A glycine sits partway along the helical stretch that forms most of this binding site, leaving room between larger side chains for a partner to come close. The target is the head-to-tail stopper from Papyrusvirus, or possibly one domain of it, and its partner is an 88-residue minibinder.

Target sequence: MKASLLNALRKGTNISLKIDSHTIVLVPHEKTHKGGGVYDNEAQTPRPPQQFSVEQPSGGLRTAEGALLHQWDYELVGAYNAAIAIGDTWTHNGMVYRVTTIMPDNGYEKRAAIVAVGKDPAYGT

Starting binder: NLEFIFTMPLTAREHRDVMREVAEDAEDRRLWLQQIKRIVRHAAYMAGLILFPEAVVRMDDIAGVENDDGDIVFTVTLPDRDFRPRAQ

The predicted pose of the binder on its target:
């Protein structure tokens, strides 16, 4: 891919983020040994606030009733250099989402799949 | 079907220059046009023409046309089952 096309595609992602995005704070997680072969996922220092759009999964399937059938609930799309990794969580409107897949690197935008994994117990207190 | 007109926040010159650079590579041309379709989908969502940012503009059949003012303009067609009642 020529550098001029790559820069144009990056501009396109930035235009889309200016039109429709969320300010998202991702919380990284790492496995931590508890001893006896037990592991725990421990939250790390939150990443700086970043802009992502929240999109339906690409190539999605629908049932005859119109319900969406995907392995994940949404995709986060951000700038090519966005900080995002598998295991990151995002809490939004009382739901906790986890990053389960980072899509193949295309050089012009970062795309990742997220799945709802539970309710935020502090929501609505 | 519902039609609406979207003017891209890119000049026709910028779009034409990219299209020239990708003319010999169908994959590169497809990537650029897909970026345009994504921007159009987001704009339609923010204008209230679709209920979900990804559910209605199906990533197909969206084309850009240069107008006399040098802007890139898209005519977007939305399926009846996925649109809001007309408000424009």
């Amino acid at each position: 891919m020529k550098a001029s096309l790559l820069n144009a595609l990056r501009k396109g992602t930035n235009i889309s983020l200016k039109i429709d995005s969320h300010t998202i704070v991702l919380v990284p997680h790492e496995k931590t040994h508890k001893g006896g072969g037990v592991y725990d996922n421990e939250a790390q220092t939150p990443r700086p606030p970043q802009q992502f759009s929240v999109e339906q999964p690409s190539g999605g399937l629908r049932t005859a009733e119109g319900a969406l059938l995907h392995q994940w609930d949404y995709e986060l799309v951000g700038a090519y250099n966005a900080a995002i990794a598998i295991g990151d969580t995002w809490t939004h409107n009382g739901m906790v989402y986890r990053v389960t897949t980072i899509m193949p690197d295309n050089g012009y935008e970062k795309r990742a799949a997220i799945v709802a994994v539970g309710k935020d117990p502090a929501y609505g207190t | 079907n519902l039609e609406f007109i979207f003017t891209m926040p890119l000049t026709a010159r910028e779009h034409r220059d990219v299209m020239r650079e990708v003319a010999e590579d169908a994959e590169d041309r497809r990537l650029w046009l897909q970026q345009i379709k994504r921007i159009v989908r987001h704009a339609a969502y923010m204008a209230g023409l679709i209920l979900f940012p990804e559910a209605v503009v199906r990533m197909d059949d969206i084309a850009g046309v240069e107008n006399d003012d040098g802007d890139i303009v898209f005519t977007v067609t939305l399926p009846d089952r996925d649109f809001r009642p007309r408000a424009q």

All structures and binding effects here are computed predictions rather than measurements.

At the start, Ile39 on the binder's second helix covers that glycine, the target's Gly12. Nearby, binder Arg38 forms salt bridges with target Glu55 and Glu109, while the binder's first helix meets target Ser4, Leu5 and Lys11. Each variant mutates the best binder so far, the incumbent, and is compared with it.

## Variant 1: D17N

The D17N variant is predicted to bind better. Neither aspartate nor its neutral counterpart asparagine makes steady contact from this first-helix position, and binder Glu54 loses a hydrogen bond to the backbone of target Gln56. The contacts don't explain the gain, but this becomes the incumbent.

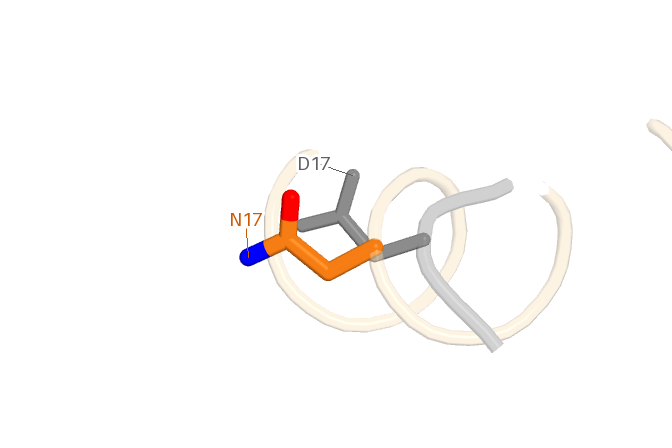
D17N, with the old side chain gray and the new one orange; target residues, blue in close-ups, are too distant to appear. In every panel, a dashed line is a polar contact in that particular model; only those that persist from model to model count as bonds in the text.

## Variant 2: N17D/D25N/D28S

Relative to the incumbent, N17D/D25N/D28S is predicted to favor complex formation. The restored Asp17 hydrogen-bonds to target Ser4, position 25 still has no steady partner, and Ser28 only grazes target Leu5, where Asp28 packed.

Elsewhere, binder Phe6 gains packing on target Ile15, and binder Met8 on target Ala8 and Lys11, while some contacts go, including binder Glu14's salt bridge. The new packing may outweigh those losses, though no single mutation can take the credit. This variant is carried forward.

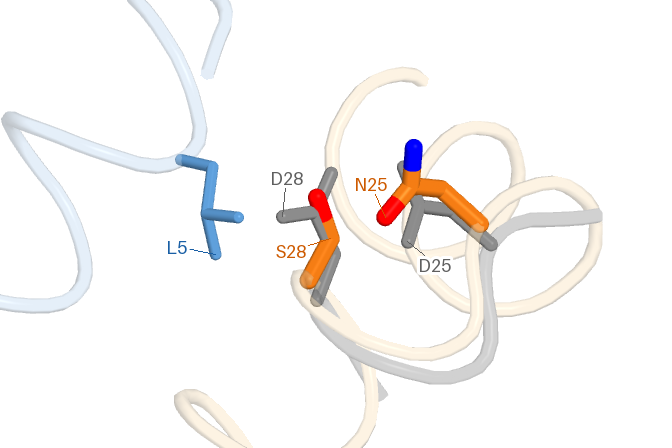
D28S and D25N, with target Leu5.

## Variant 3: E21K/R38W/M46Y

With E21K/R38W/M46Y, modelled binding is far weaker than the incumbent's. Trp38 trades the salt bridge to target Glu109 for packing on target Thr13, Ser16, Leu17 and Val77 and a hydrogen bond to Glu55. Lys21 loses glutamate's hydrogen bond to the backbone of target Lys2, and Tyr46 gives up methionine's packing on target Ile19 and Asp20.

The binder shifts and loses packing through Phe6 and Met8, suggesting that local gains come at the expense of overall fit.

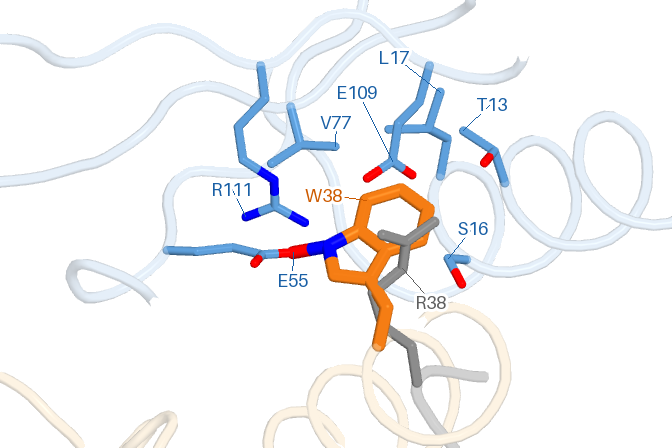
R38W among target Thr13, Ser16, Leu17, Glu55, Val77, Glu109 and Arg111.

## Variant 4: D17Q/I39F/A43Y

Set against the incumbent, D17Q/I39F/A43Y comes out far worse in the prediction. Locally, little looks amiss: Gln17 keeps the hydrogen bond to target Ser4, Phe39 still covers target Gly12 and Ile15, and Tyr43 packs on target Ile19. But binder Phe6 and Met8 again lose packing. Perhaps the added rings on the second helix hold the binder's strand away from the target.

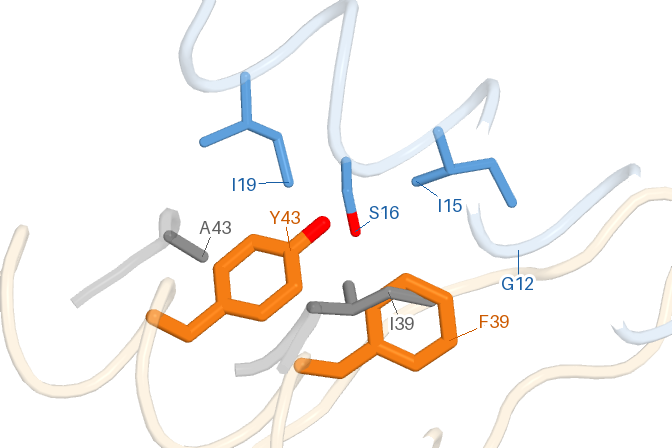
I39F and A43Y beside target Gly12, Ile15, Ser16 and Ile19.

## Variant 5: F6V/S28L/I39T

For F6V/S28L/I39T, expected affinity is lower than the incumbent's. Val6 no longer reaches target Ile15, and Thr39 exchanges packing on target Gly12 and Ile15 for a hydrogen bond to Ser16. Leu28 gains contact with target Met1 and Leu5. A plausible reading is that these additions cannot repay the loss of nonpolar cover around the target's Ile15.

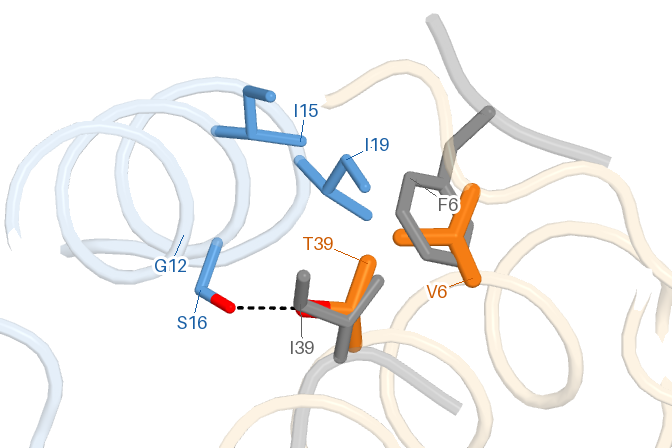
I39T and F6V with target Gly12, Ile15, Ser16 and Ile19.

## Variant 6: E21Y/W32A/R38A

The E21Y/W32A/R38A variant is predicted to bind far worse. It cannot be placed reliably on the target, so its contacts are unknown. In the incumbent, Glu21 and Trp32 both rest on target Leu5, and Arg38 pairs with target Glu109. Removing these supports together may be too much.

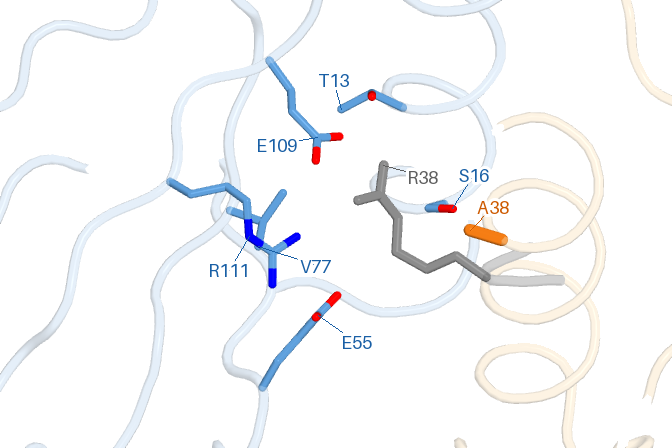
R38A laid onto the incumbent's pose, near target Thr13, Ser16, Glu55, Glu109 and Arg111.

## Variant 7: A87P

In the model, A87P seems to leave complex formation unaffected. This loop position in the binder's tail has no steady target contact with either side chain, which probably explains why a rigid proline matters little. The incumbent stays.

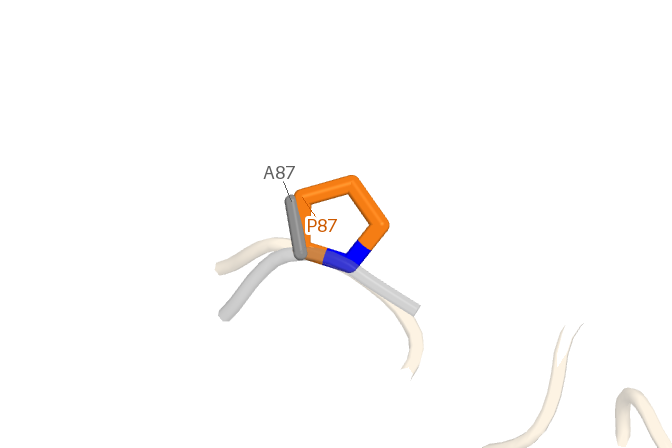
A87P, with no target residue near enough to draw.

## Variant 8: L10A/R38E/R41V

With L10A/R38E/R41V, computed binding is far weaker than the incumbent's. No dependable arrangement of the complex emerges. The mutations remove the loop leucine that packs on target Ala8 and the arginines that pair with target Glu109 and Glu55. Putting a glutamate near those acidic residues could add repulsion, although its effect is not isolated.

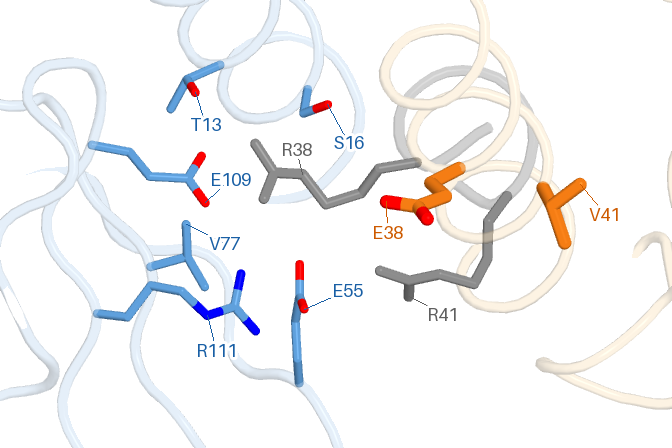
R38E and R41V laid onto the incumbent's pose, with target residues including Glu55, Glu109 and Arg111.

## Variant 9: E21F/R38M/I39L

The prediction puts E21F/R38M/I39L far below the incumbent. Again the binder's placement is uncertain. Phenylalanine cannot reproduce Glu21's hydrogen bond to the backbone of target Lys2, methionine cannot form Arg38's salt bridge, and leucine reshapes the side chain over target Gly12. The polar losses are reasonable suspects, but there are no new contacts to check.

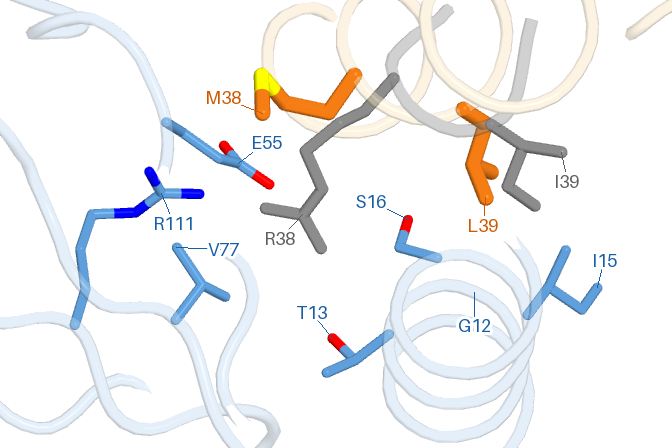
R38M and I39L with target residues including Gly12, Ile15, Ser16 and Glu55.

## Variant 10: P9A/E14H/I39L

For P9A/E14H/I39L, predicted affinity is similar to the incumbent's. Ala9 retains the backbone hydrogen bond to target Lys11, His14 remains peripheral, and Leu39 packs on target Gly12, Ile15 and Ser16. Leucine thus appears acceptable here, making it a less likely sole cause of the previous result. These mutations are not kept.

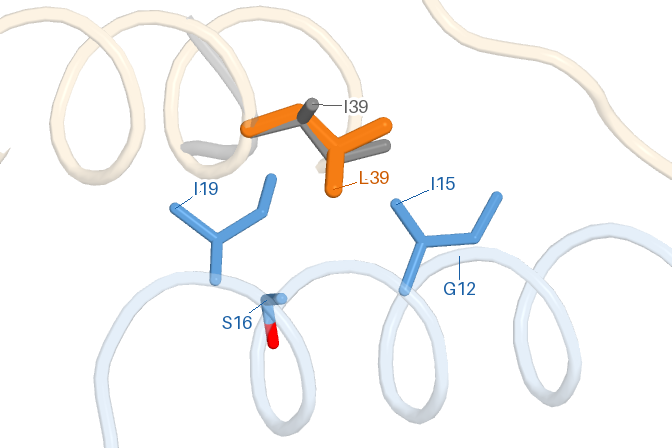
I39L against target Gly12, Ile15, Ser16 and Ile19.

## Variant 11: D82N

The D82N variant is expected to bind about as well as the incumbent. It removes a charge from a binder loop position that has no lasting target contact before or after. Asp82 stays.

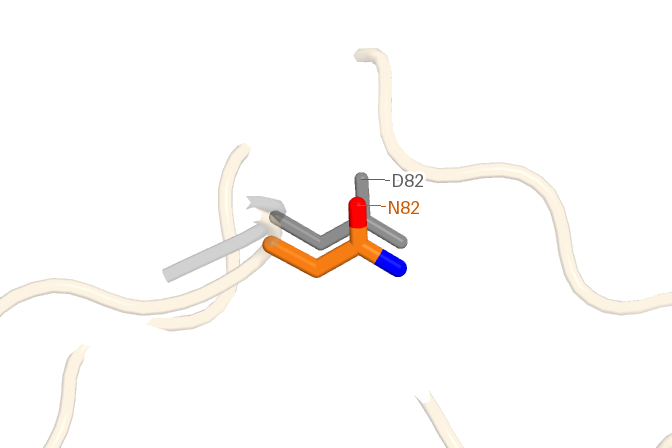
D82N, with no target residue within drawing distance.

## Variant 12: Q35I/Y45F

Q35I/Y45F seems to leave predicted complex formation unchanged. Binder Gln35 hydrogen-bonds to target Thr13 and the backbone of Leu9. Ile35 gives up those bonds but keeps packing on target Leu9 and Tyr108 and adds Gly12, so packing may compensate. At binder position 45, either ring only brushes target Asp20. The incumbent holds.

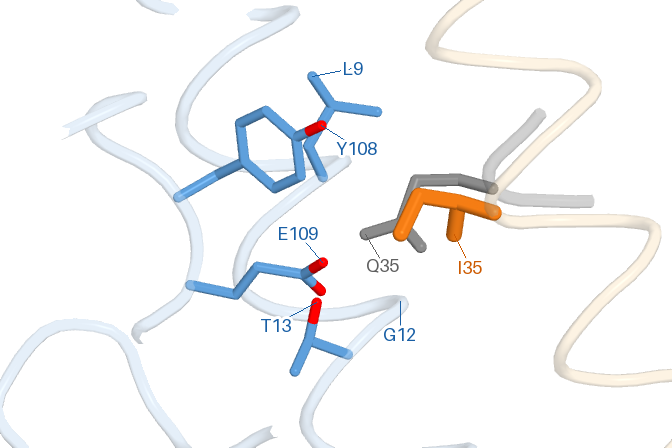
Q35I among target Leu9, Gly12, Thr13, Tyr108 and Glu109.

## Variant 13: L10F/E14M

With L10F/E14M, modelled binding is about as strong as the incumbent's. Binder position 10 moves its packing from target Ala8 to Lys11, and Met14 settles against target Asn7, while binder Asp17 loses its hydrogen bond to target Ser4. The exchanges appear to balance, and neither mutation is retained.

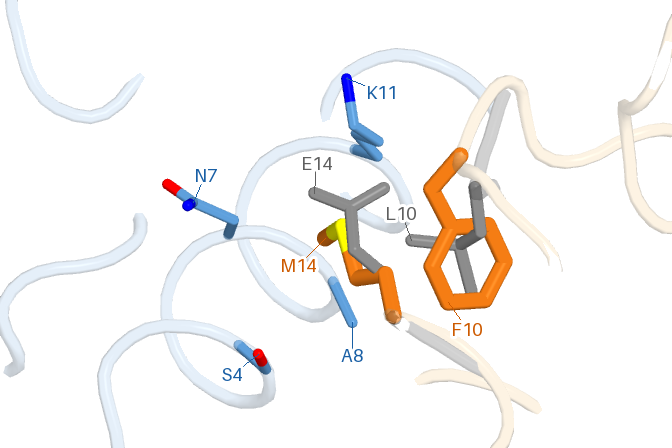
E14M and L10F beside target Ser4, Asn7, Ala8 and Lys11.

## Variant 14: P9E/D17R/Q35E

Compared with the incumbent, P9E/D17R/Q35E is computed to be roughly equivalent. Glu9 forms a salt bridge with target Lys11 in place of a backbone hydrogen bond. Arg17 packs on target Ser4 without hydrogen-bonding, and Glu35 still bonds to target Thr13. A salt bridge must repay the cost of taking its charges out of water, which may limit its value here. Nothing is carried forward.

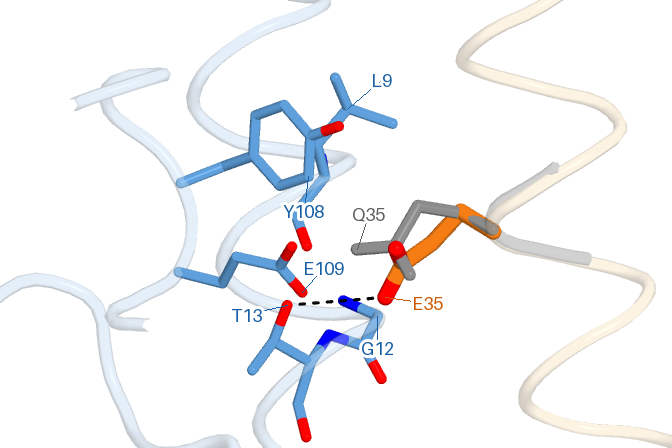
Q35E with target Leu9, Gly12, Thr13, Tyr108 and Glu109.

## Variant 15: N1S/R38N

For N1S/R38N, predicted affinity is higher than the incumbent's. Binder position 1 has no steady contact either way. Asn38 only skims target Ser16, giving up arginine's salt bridge to target Glu109 but also its closeness to the positive charge of target Arg111.

Relief from repulsion might help, yet the other replacements for Arg38 also remove its charge, and they belong to far worse variants. Either a small, neutral, polar residue suits this spot or their companion mutations do the damage. Both mutations enter the new incumbent.

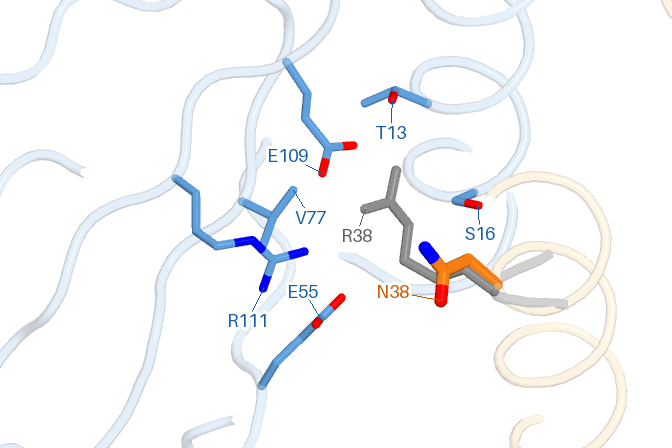
R38N near target Thr13, Ser16, Glu55, Val77, Glu109 and Arg111.

## Variant 16: T7V/W32F/Y45R

The T7V/W32F/Y45R variant is predicted to bind much like the new incumbent. Val7, like threonine, hardly meets target Ile15, and Phe32 preserves packing on target Leu5, suggesting that a smaller ring suffices. Arg45 adds a salt bridge to target Asp20, but the set brings no net gain and is dropped.

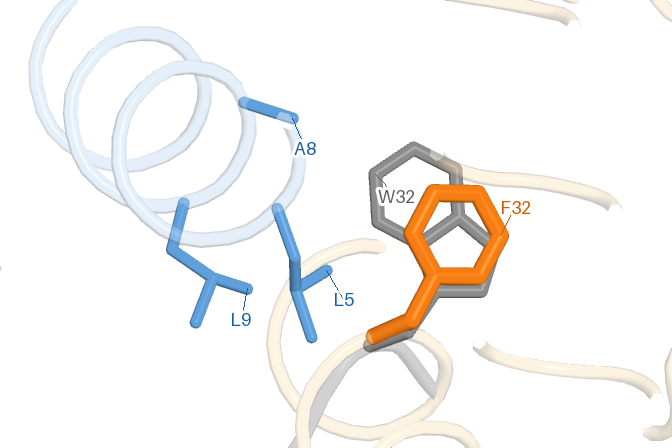
W32F beside target Leu5, Ala8 and Leu9.

## Variant 17: S28N

In the prediction, S28N seems to leave complex formation unaffected. Asn28 packs on target Leu5, but binder Trp32 loses its contact there, and binder Asp17 and Glu21 lose hydrogen bonds to target Ser4 and Lys2. The gain and losses may cancel, and Ser28 stays.

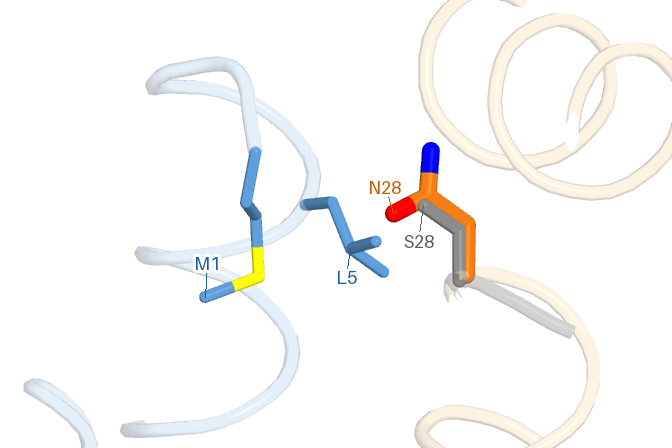
S28N with target Met1 and Leu5.

## What this target wants

The best design is variant 15, predicted to bind far better than the start, from which it differs by N1S/D25N/D28S/R38N.

Final binder: SLEFIFTMPLTAREHRDVMREVAENAESRRLWLQQIKNIVRHAAYMAGLILFPEAVVRMDDIAGVENDDGDIVFTVTLPDRDFRPRAQ

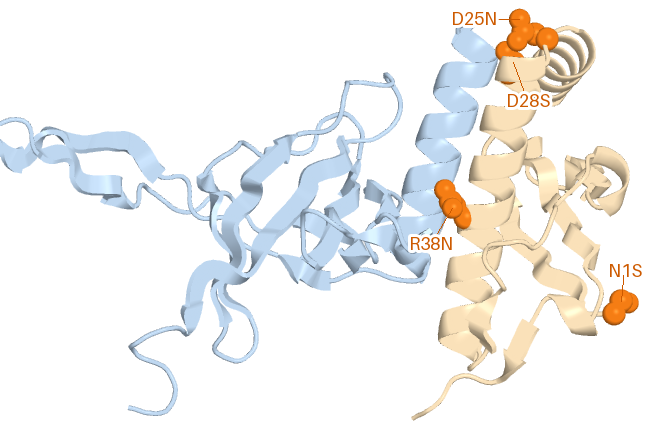
The final complex, with the target pale blue, the binder pale orange and side chains that differ from the start as orange spheres.

The predictions favor nonpolar cover along the target's helical face. Binder position 39 suits isoleucine or leucine over target Gly12, with binder Phe6 and Met8 joining it around target Ile15. Binder Ala43 and Met46 meet target Ile19, while binder Val18 and an aromatic ring at 32 meet target Leu5.

Polar contacts border this strip: binder Glu21 bonds to the backbone of target Lys2, binder Arg41 to target Glu55, and binder His42 to target Asp20 and Glu55. Binder position 35 accepts glutamine, glutamate or isoleucine, all packing on target Leu9. The favored design has small, neutral, polar residues at 25, 28 and 38.

Because the unfavorable variants all combine mutations, the cautions apply to combinations. The predictions disfavor adding several bulky rings to the second helix, thinning the cover on target Ile15, and replacing binder Glu21 or Arg41 along with Arg38. Variants with extra salt bridges at the rim show no predicted advantage, so preserving the central packing appears to matter more.